Mutating an antibody Fv against a Sutterellaceae transcriptional regulator

The starting design was an antibody Fv whose heavy chain (HC) and light chain (LC) sat across a largely helical surface of a Sutterellaceae transcriptional regulator, or possibly one domain of it. All structures and binding effects here were computed, and none was tested experimentally.

Target: MNETAKSFFRSLTAEEKDAVAAKCGINRRYLNNLIYGDKRHPGVKLAAKIERATSCRITREQLRPDVDWKLLSGIL

Starting design: VH: QVQLQQPGAELVKPGASVRLSCKASGYLSDFYSIYWVRQRPGQGLQSIGGIMNFVDQINFNERFKTKATLTVDKSSSIAYLQLNSLTSEDSAVYYCTRKDLLYYSNDKTYWGQGTLVTVSA VL: DIQMTQTTSSLSASLGDRVTISCRASQDIGDDLNWYQQKPDGTVKLLIYYASNLYSGVSSRFSGSGSGTDYSLTIKNLEQEDIATYFCQQTYSPPSTFGGGTKLEIK

The two are predicted to dock like this:
């Protein structure tokens, strides 16, 4: 994820991070690994879930800037 | 600019209940959290709980689950903390704090001035 | 619950000094730590989030440092308006607990 996405999570309270993880169907340890780990990235599906859970306060493009989202949308 | 307005003081008797208000005014986000924190005399800050509107959840510190009830009147932008079965140990300043979650990590945090609750016979 | 300890409850310093306020967590909190200023009139403000990030509009005389369990707030070039109590808060694990506070006084 890019620096904007990391900044979003770093500003949350512990309770807010737990709530986002629960809404995305992941445990909090996995979310922490995504936020604080340099080599971990959310999958494409999880990136879309996080975008929805945050009402686009953080986008799938920010979570996965390496993914061509227009191409994925156009394949369908 | 957001402002949080709280009553300055409340005097209540042991065993009673009190409902504290926190009115938000100004240029408010629809995507927010509101938390309540208390400070007993000479003590540090203690989290009570909060309403995380952006994920539709209410969270309590387990120590306050039976002591406190949290609500928000969205039409008036007033958050409420109700405290039940008050004892002298509940005498404290009660703060509300609000975070407006904005786009691009521009979150803004606001604090009320606090309400002094005094529980006295 | 994660315990946050500020062992220095009161600290005296002179105008223009550099002071450092310490905060220790009972476990590693992954830099999920905020610093707050509470003025004598009760006004509370966020200063630092995520251990070292300066909150918008806060003077650059404030800085945060540390990692793991040990964190610090540094105030350089002390001014009269810095008379306050300073609290740390962990945001790693619910409940987001606070330290006991450090009261800063100017001689």

Numbering is sequential along each chain; binder residues carry HC or LC, and unprefixed residues are the target's. HC Ser33, Tyr35 and Lys99 converged on Glu16, while CDR-H2 covered Ala19 and Val20. CDR-H3 reached Phe8 and Arg57, and CDR-L3 lay along Thr13 to Asp18. Each round was compared with the reference, the best design so far.

1. HC Y103E came with LC G30S. HC Tyr103 had touched Cys56 and hydrogen-bonded to Arg57; LC Gly30 had grazed Tyr36. For this pair, predicted binding was lower. Neither new residue could be placed reliably, though losing the ring's packing may have mattered.

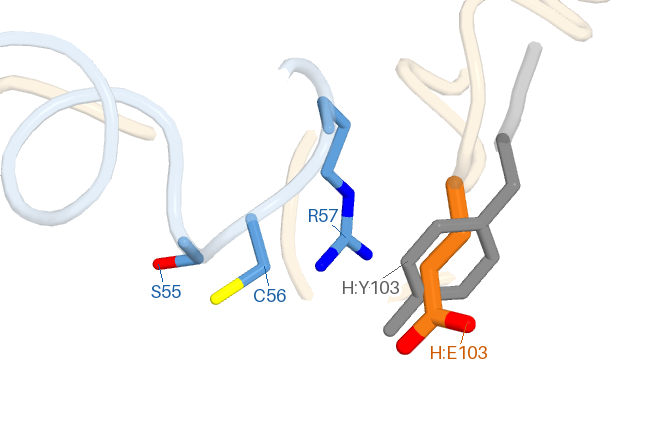
HC Y103E near target Ser55, Cys56 and Arg57, with the old side chain gray, the new one orange and target residues blue. Dashes in these pictures mark polar contacts in a single prediction; the discussion ignores those that don't recur across predictions.

2. HC V55T and LC P94Y replaced a valine against Ala19 and Lys23 and a proline against Ala14, Glu15 and Asp18. Relative to the reference, the modelled interaction was about equally strong. The threonine kept only Ala19 and the tyrosine only Glu15, losses perhaps offset by new bonds from CDR-H1 to Arg57. Neither was kept.

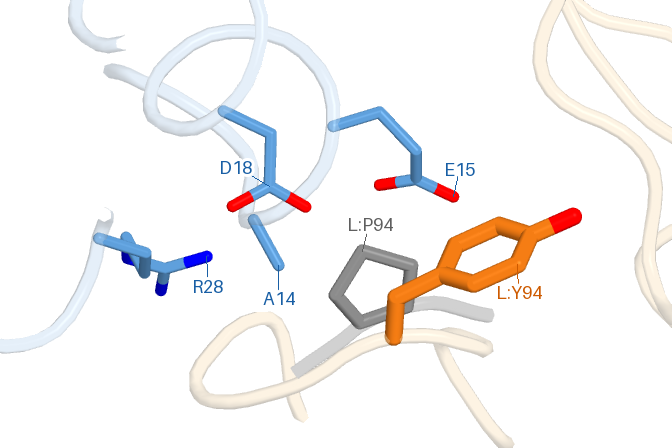
LC P94Y near target Ala14, Glu15, Asp18 and Arg28.

3. LC P94S changed that same proline alone. Predicted affinity rose, making this the reference. The serine hydrogen-bonded to Asp18 and the Glu15 backbone, suggesting that this acidic edge welcomed a donor, which proline lacks.

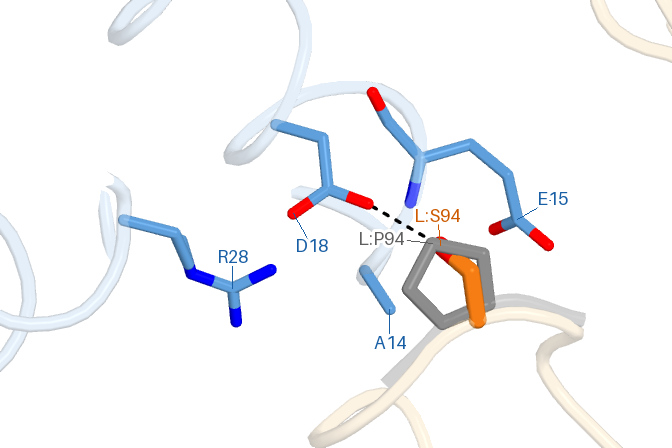
LC P94S near target Ala14, Glu15, Asp18 and Arg28.

4. HC L28T accompanied HC K99R. The leucine had no stable contact; the lysine had bonded to the Ser11 backbone and formed a salt bridge with Glu16. Predicted binding was higher, and both were carried forward. The threonine made no lasting contact either, and the arginine kept the lysine's partners. Arginine offers more hydrogen-bond donors, but the contacts did not explain the gain.

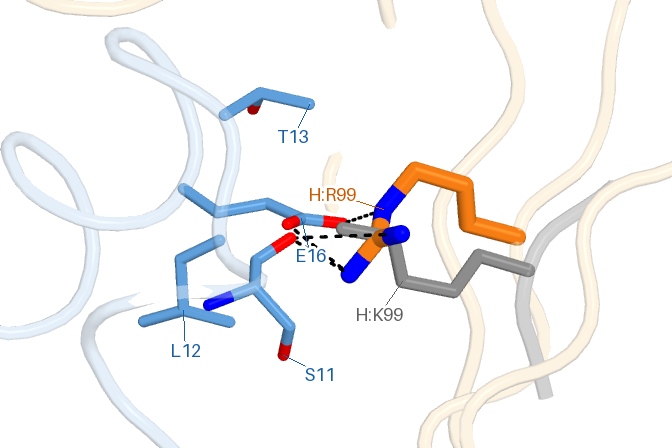
HC K99R near target Ser11, Leu12, Thr13 and Glu16.

5. HC F54L, HC N59R and LC S96D came together. The phenylalanine had rested on Glu16 and Val20, the asparagine had touched Glu15, and the serine had hydrogen-bonded to Glu15. The modelled interaction was weaker than the reference's. The leucine shifted to Thr54, the arginine touched Glu15 and Asp18, and the aspartate bonded to backbone but brought its charge close to Glu15. Repulsion or lost packing could have been responsible.

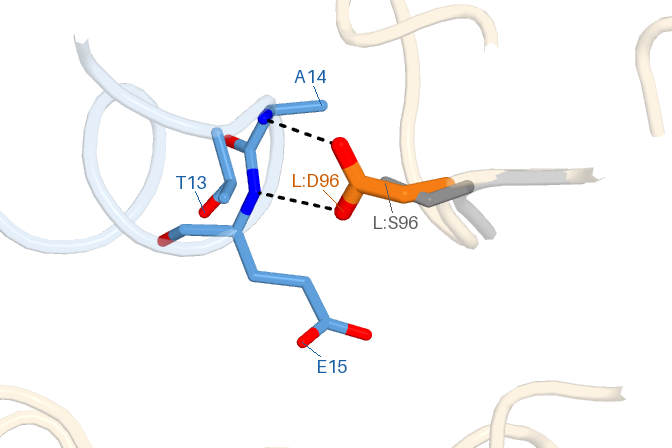
LC S96D near target Thr13, Ala14 and Glu15.

6. HC M52E, HC S105L and LC D32W replaced a methionine over Glu15, Glu16 and Ala19, a serine bonded to the Phe8 backbone, and an aspartate bonded to Lys17 and Tyr36. Predicted affinity fell sharply, and no dependable pose emerged. Adding an acid beside target glutamates and removing a salt bridge were both plausible costs.

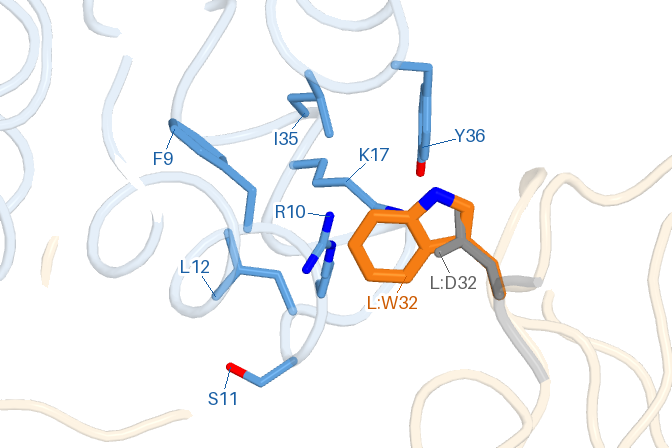
LC D32W, overlaid on the earlier pose, near target Arg10, Ser11, Lys17 and Tyr36.

7. HC Q57E, HC Y103I and LC I29V altered a glutamine touching Ala19, the tyrosine at Cys56 and Arg57, and an isoleucine without stable contact. Predicted binding was higher, and all three entered the reference. HC Glu57 added Lys23, HC Ile103 nestled against Phe8, Arg57 and Ile58, and LC Val29 stayed uninvolved. HC Phe31 and Phe54 also reached Phe8, so better hydrophobic packing probably contributed, though no mutation was isolated.

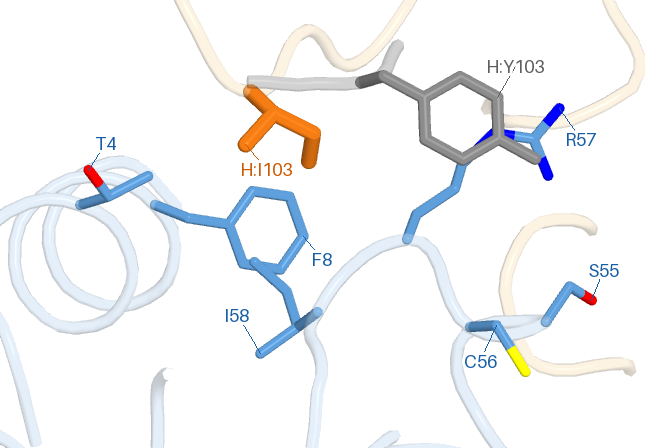
HC Y103I near target Thr4, Phe8, Cys56, Arg57 and Ile58.

8. HC F54W was paired with LC S94T. The phenylalanine had lain against Phe8, Leu12, Glu16 and Val20; the serine had bonded to Asp18. Relative to the reference, the modelled interaction was much weaker. Both replacements kept those contacts, and the tryptophan added Thr54 and Ser55. However, HC Phe31 lost Phe8 and Thr54, hinting that the larger ring crowded its neighbour.

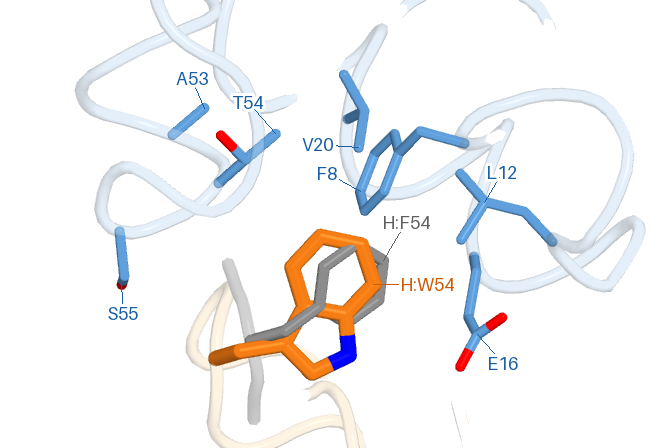
HC F54W near target Phe8, Leu12, Glu16, Val20, Thr54 and Ser55.

9. HC F54R changed that phenylalanine alone. Predicted affinity dropped steeply. The arginine left Phe8, Leu12, Glu16 and Val20 and bonded to Ser55 instead. Despite the nearby acid, this mostly nonpolar site apparently suited a ring better than a charge.

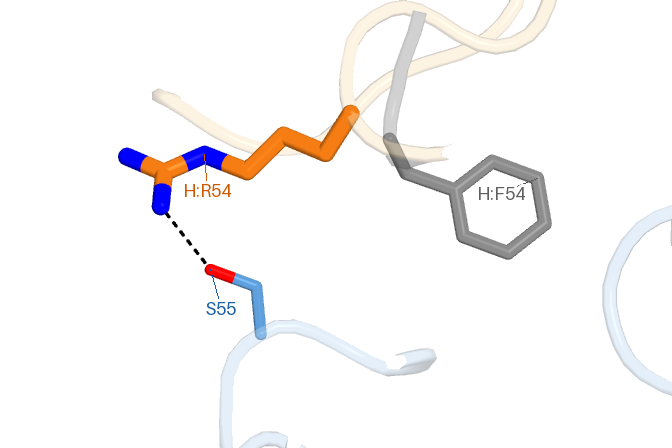
HC F54R near target Ser55, with the old binder overlaid on the new pose.

10. HC R99V and LC Y92F replaced the arginine engaging Ser11, Thr13 and Glu16 and a tyrosine brushing Ala14 and Arg28. Predicted binding was far lower, and the new contacts were uncertain. Valine cannot form the salt bridge to Glu16, making it the likelier cause.

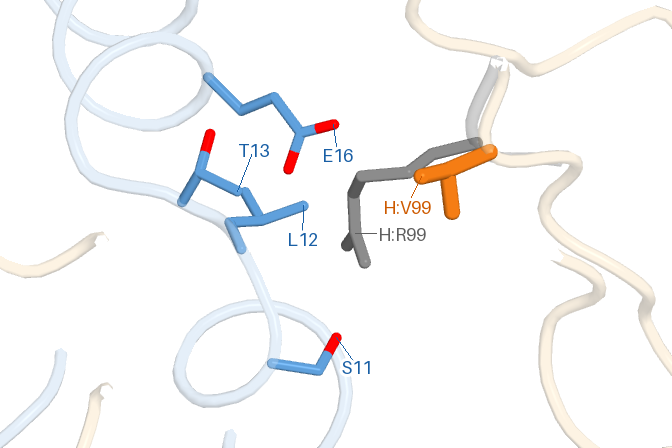
HC R99V, overlaid on the earlier pose, near target Ser11, Leu12, Thr13 and Glu16.

11. HC I103D and LC S94P replaced the isoleucine against Phe8, Arg57 and Ile58 and the serine bonded to Asp18. The modelled interaction was much weaker than the reference's, with no trustworthy pose. Restoring proline undid an earlier gain, and aspartate, like the glutamate in round 1, probably suited the hydrophobic patch poorly.

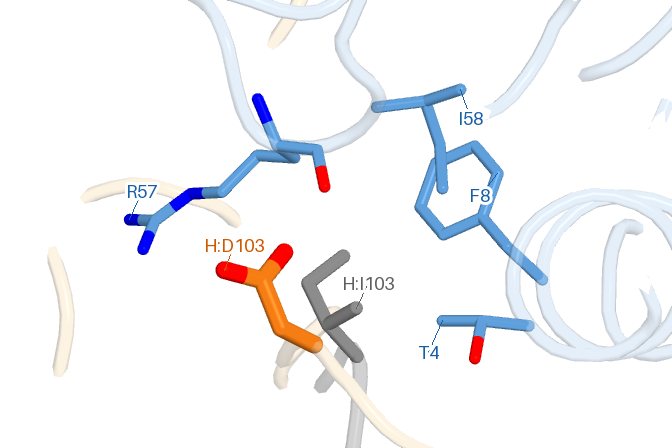
HC I103D near target Thr4, Phe8, Arg57 and Ile58.

12. HC F31W, HC V55L and HC R99Y changed a phenylalanine against Phe8, Thr54 and Arg57, a valine against Ala19, Val20, Lys23 and Ala53, and the arginine paired with Glu16. Predicted affinity plunged, and the placement was unreliable. Extra bulk, the lost positive charge, or both may have been to blame.

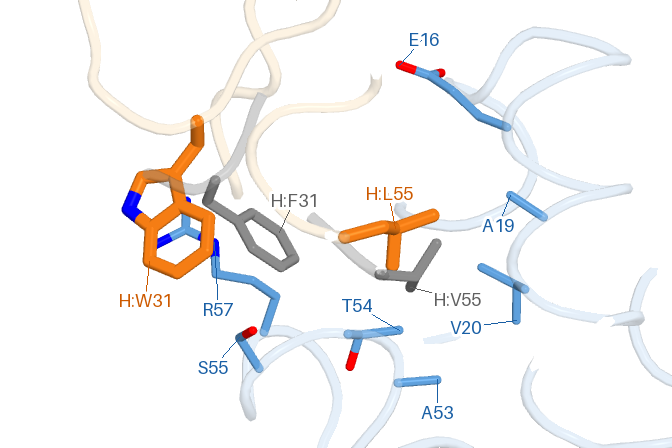
HC V55L and HC F31W near target Glu16, Ala19, Val20, Ala53, Thr54 and Arg57.

13. HC L102R and HC D107N replaced a leucine skimming Phe8 and an aspartate hydrogen-bonded to Ser11. Predicted binding was higher, and this became the reference. Both contacts persisted, and HC Leu101 gained Glu16. A more positive CDR-H3 might have suited the nearby acids, but the contacts gave little explanation.

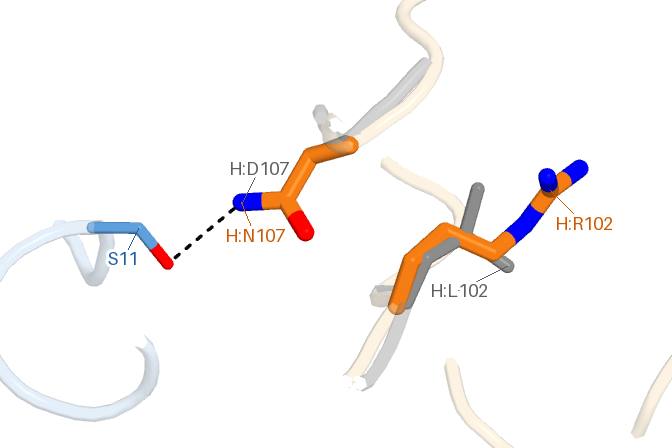
HC D107N and HC L102R, with target Ser11.

14. HC Y35E replaced a tyrosine that had hydrogen-bonded to Thr13 and Glu16 and leaned on Glu15. Relative to the reference, the modelled interaction was far weaker. No credible pose was found; the new carboxylate was probably repelled by the target's glutamates.

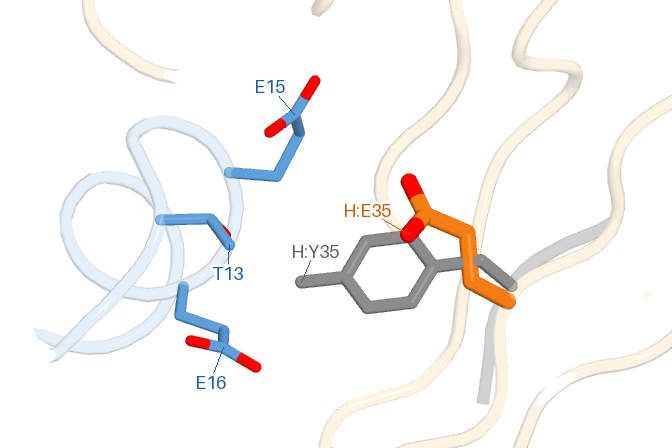
HC Y35E, overlaid on the earlier pose, near target Thr13, Glu15 and Glu16.

15. HC Y35H changed the same tyrosine. Predicted affinity held about level, and the reference stayed. Histidine lost Thr13 and Glu15 but still bonded to Glu16, suggesting that a ring able to donate a hydrogen bond was sufficient.

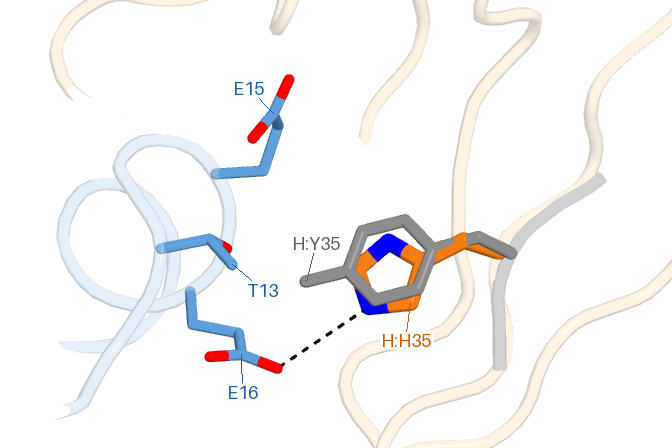
HC Y35H near target Thr13, Glu15 and Glu16.

The best design came from round 13, combining HC L28T, Q57E, K99R, L102R, Y103I and D107N with LC I29V and P94S. It had a confidently modelled interface and was predicted to bind far better than the start.

Final design: VH: QVQLQQPGAELVKPGASVRLSCKASGYTSDFYSIYWVRQRPGQGLQSIGGIMNFVDEINFNERFKTKATLTVDKSSSIAYLQLNSLTSEDSAVYYCTRRDLRIYSNNKTYWGQGTLVTVSA VL: DIQMTQTTSSLSASLGDRVTISCRASQDVGDDLNWYQQKPDGTVKLLIYYASNLYSGVSSRFSGSGSGTDYSLTIKNLEQEDIATYFCQQTYSSPSTFGGGTKLEIK

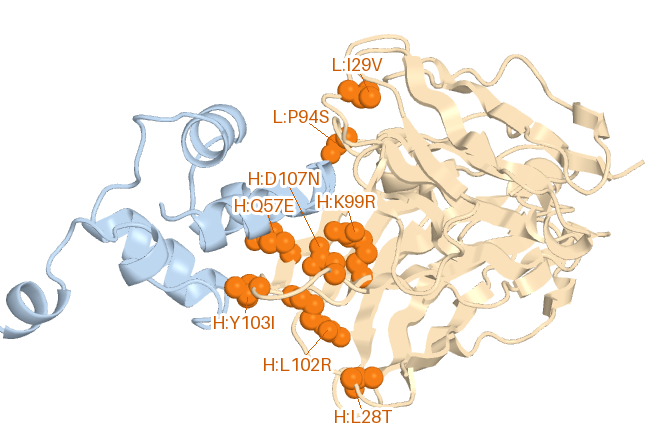
The whole final complex, with the target pale blue, the binder pale orange and side chains differing from the start as orange spheres.

The predictions favored hydrogen-bond donors and positive charge around the target's Glu15, Glu16 and Asp18: arginine at HC 99, tyrosine or histidine at HC 35, and serine at LC 94 and 96. They also favored hydrophobic cover for Phe8, Leu12, Val20 and Ile58, supplied by HC Phe31, Phe54, Val55, Leu101 and Ile103.

The clearest changes to avoid were glutamate at HC 35 and arginine at HC 54, each tested alone. Evidence from combined mutations also argued against acids at HC 52, HC 103 or LC 96, tryptophan at HC 31 or 54, and an uncharged residue at HC 99.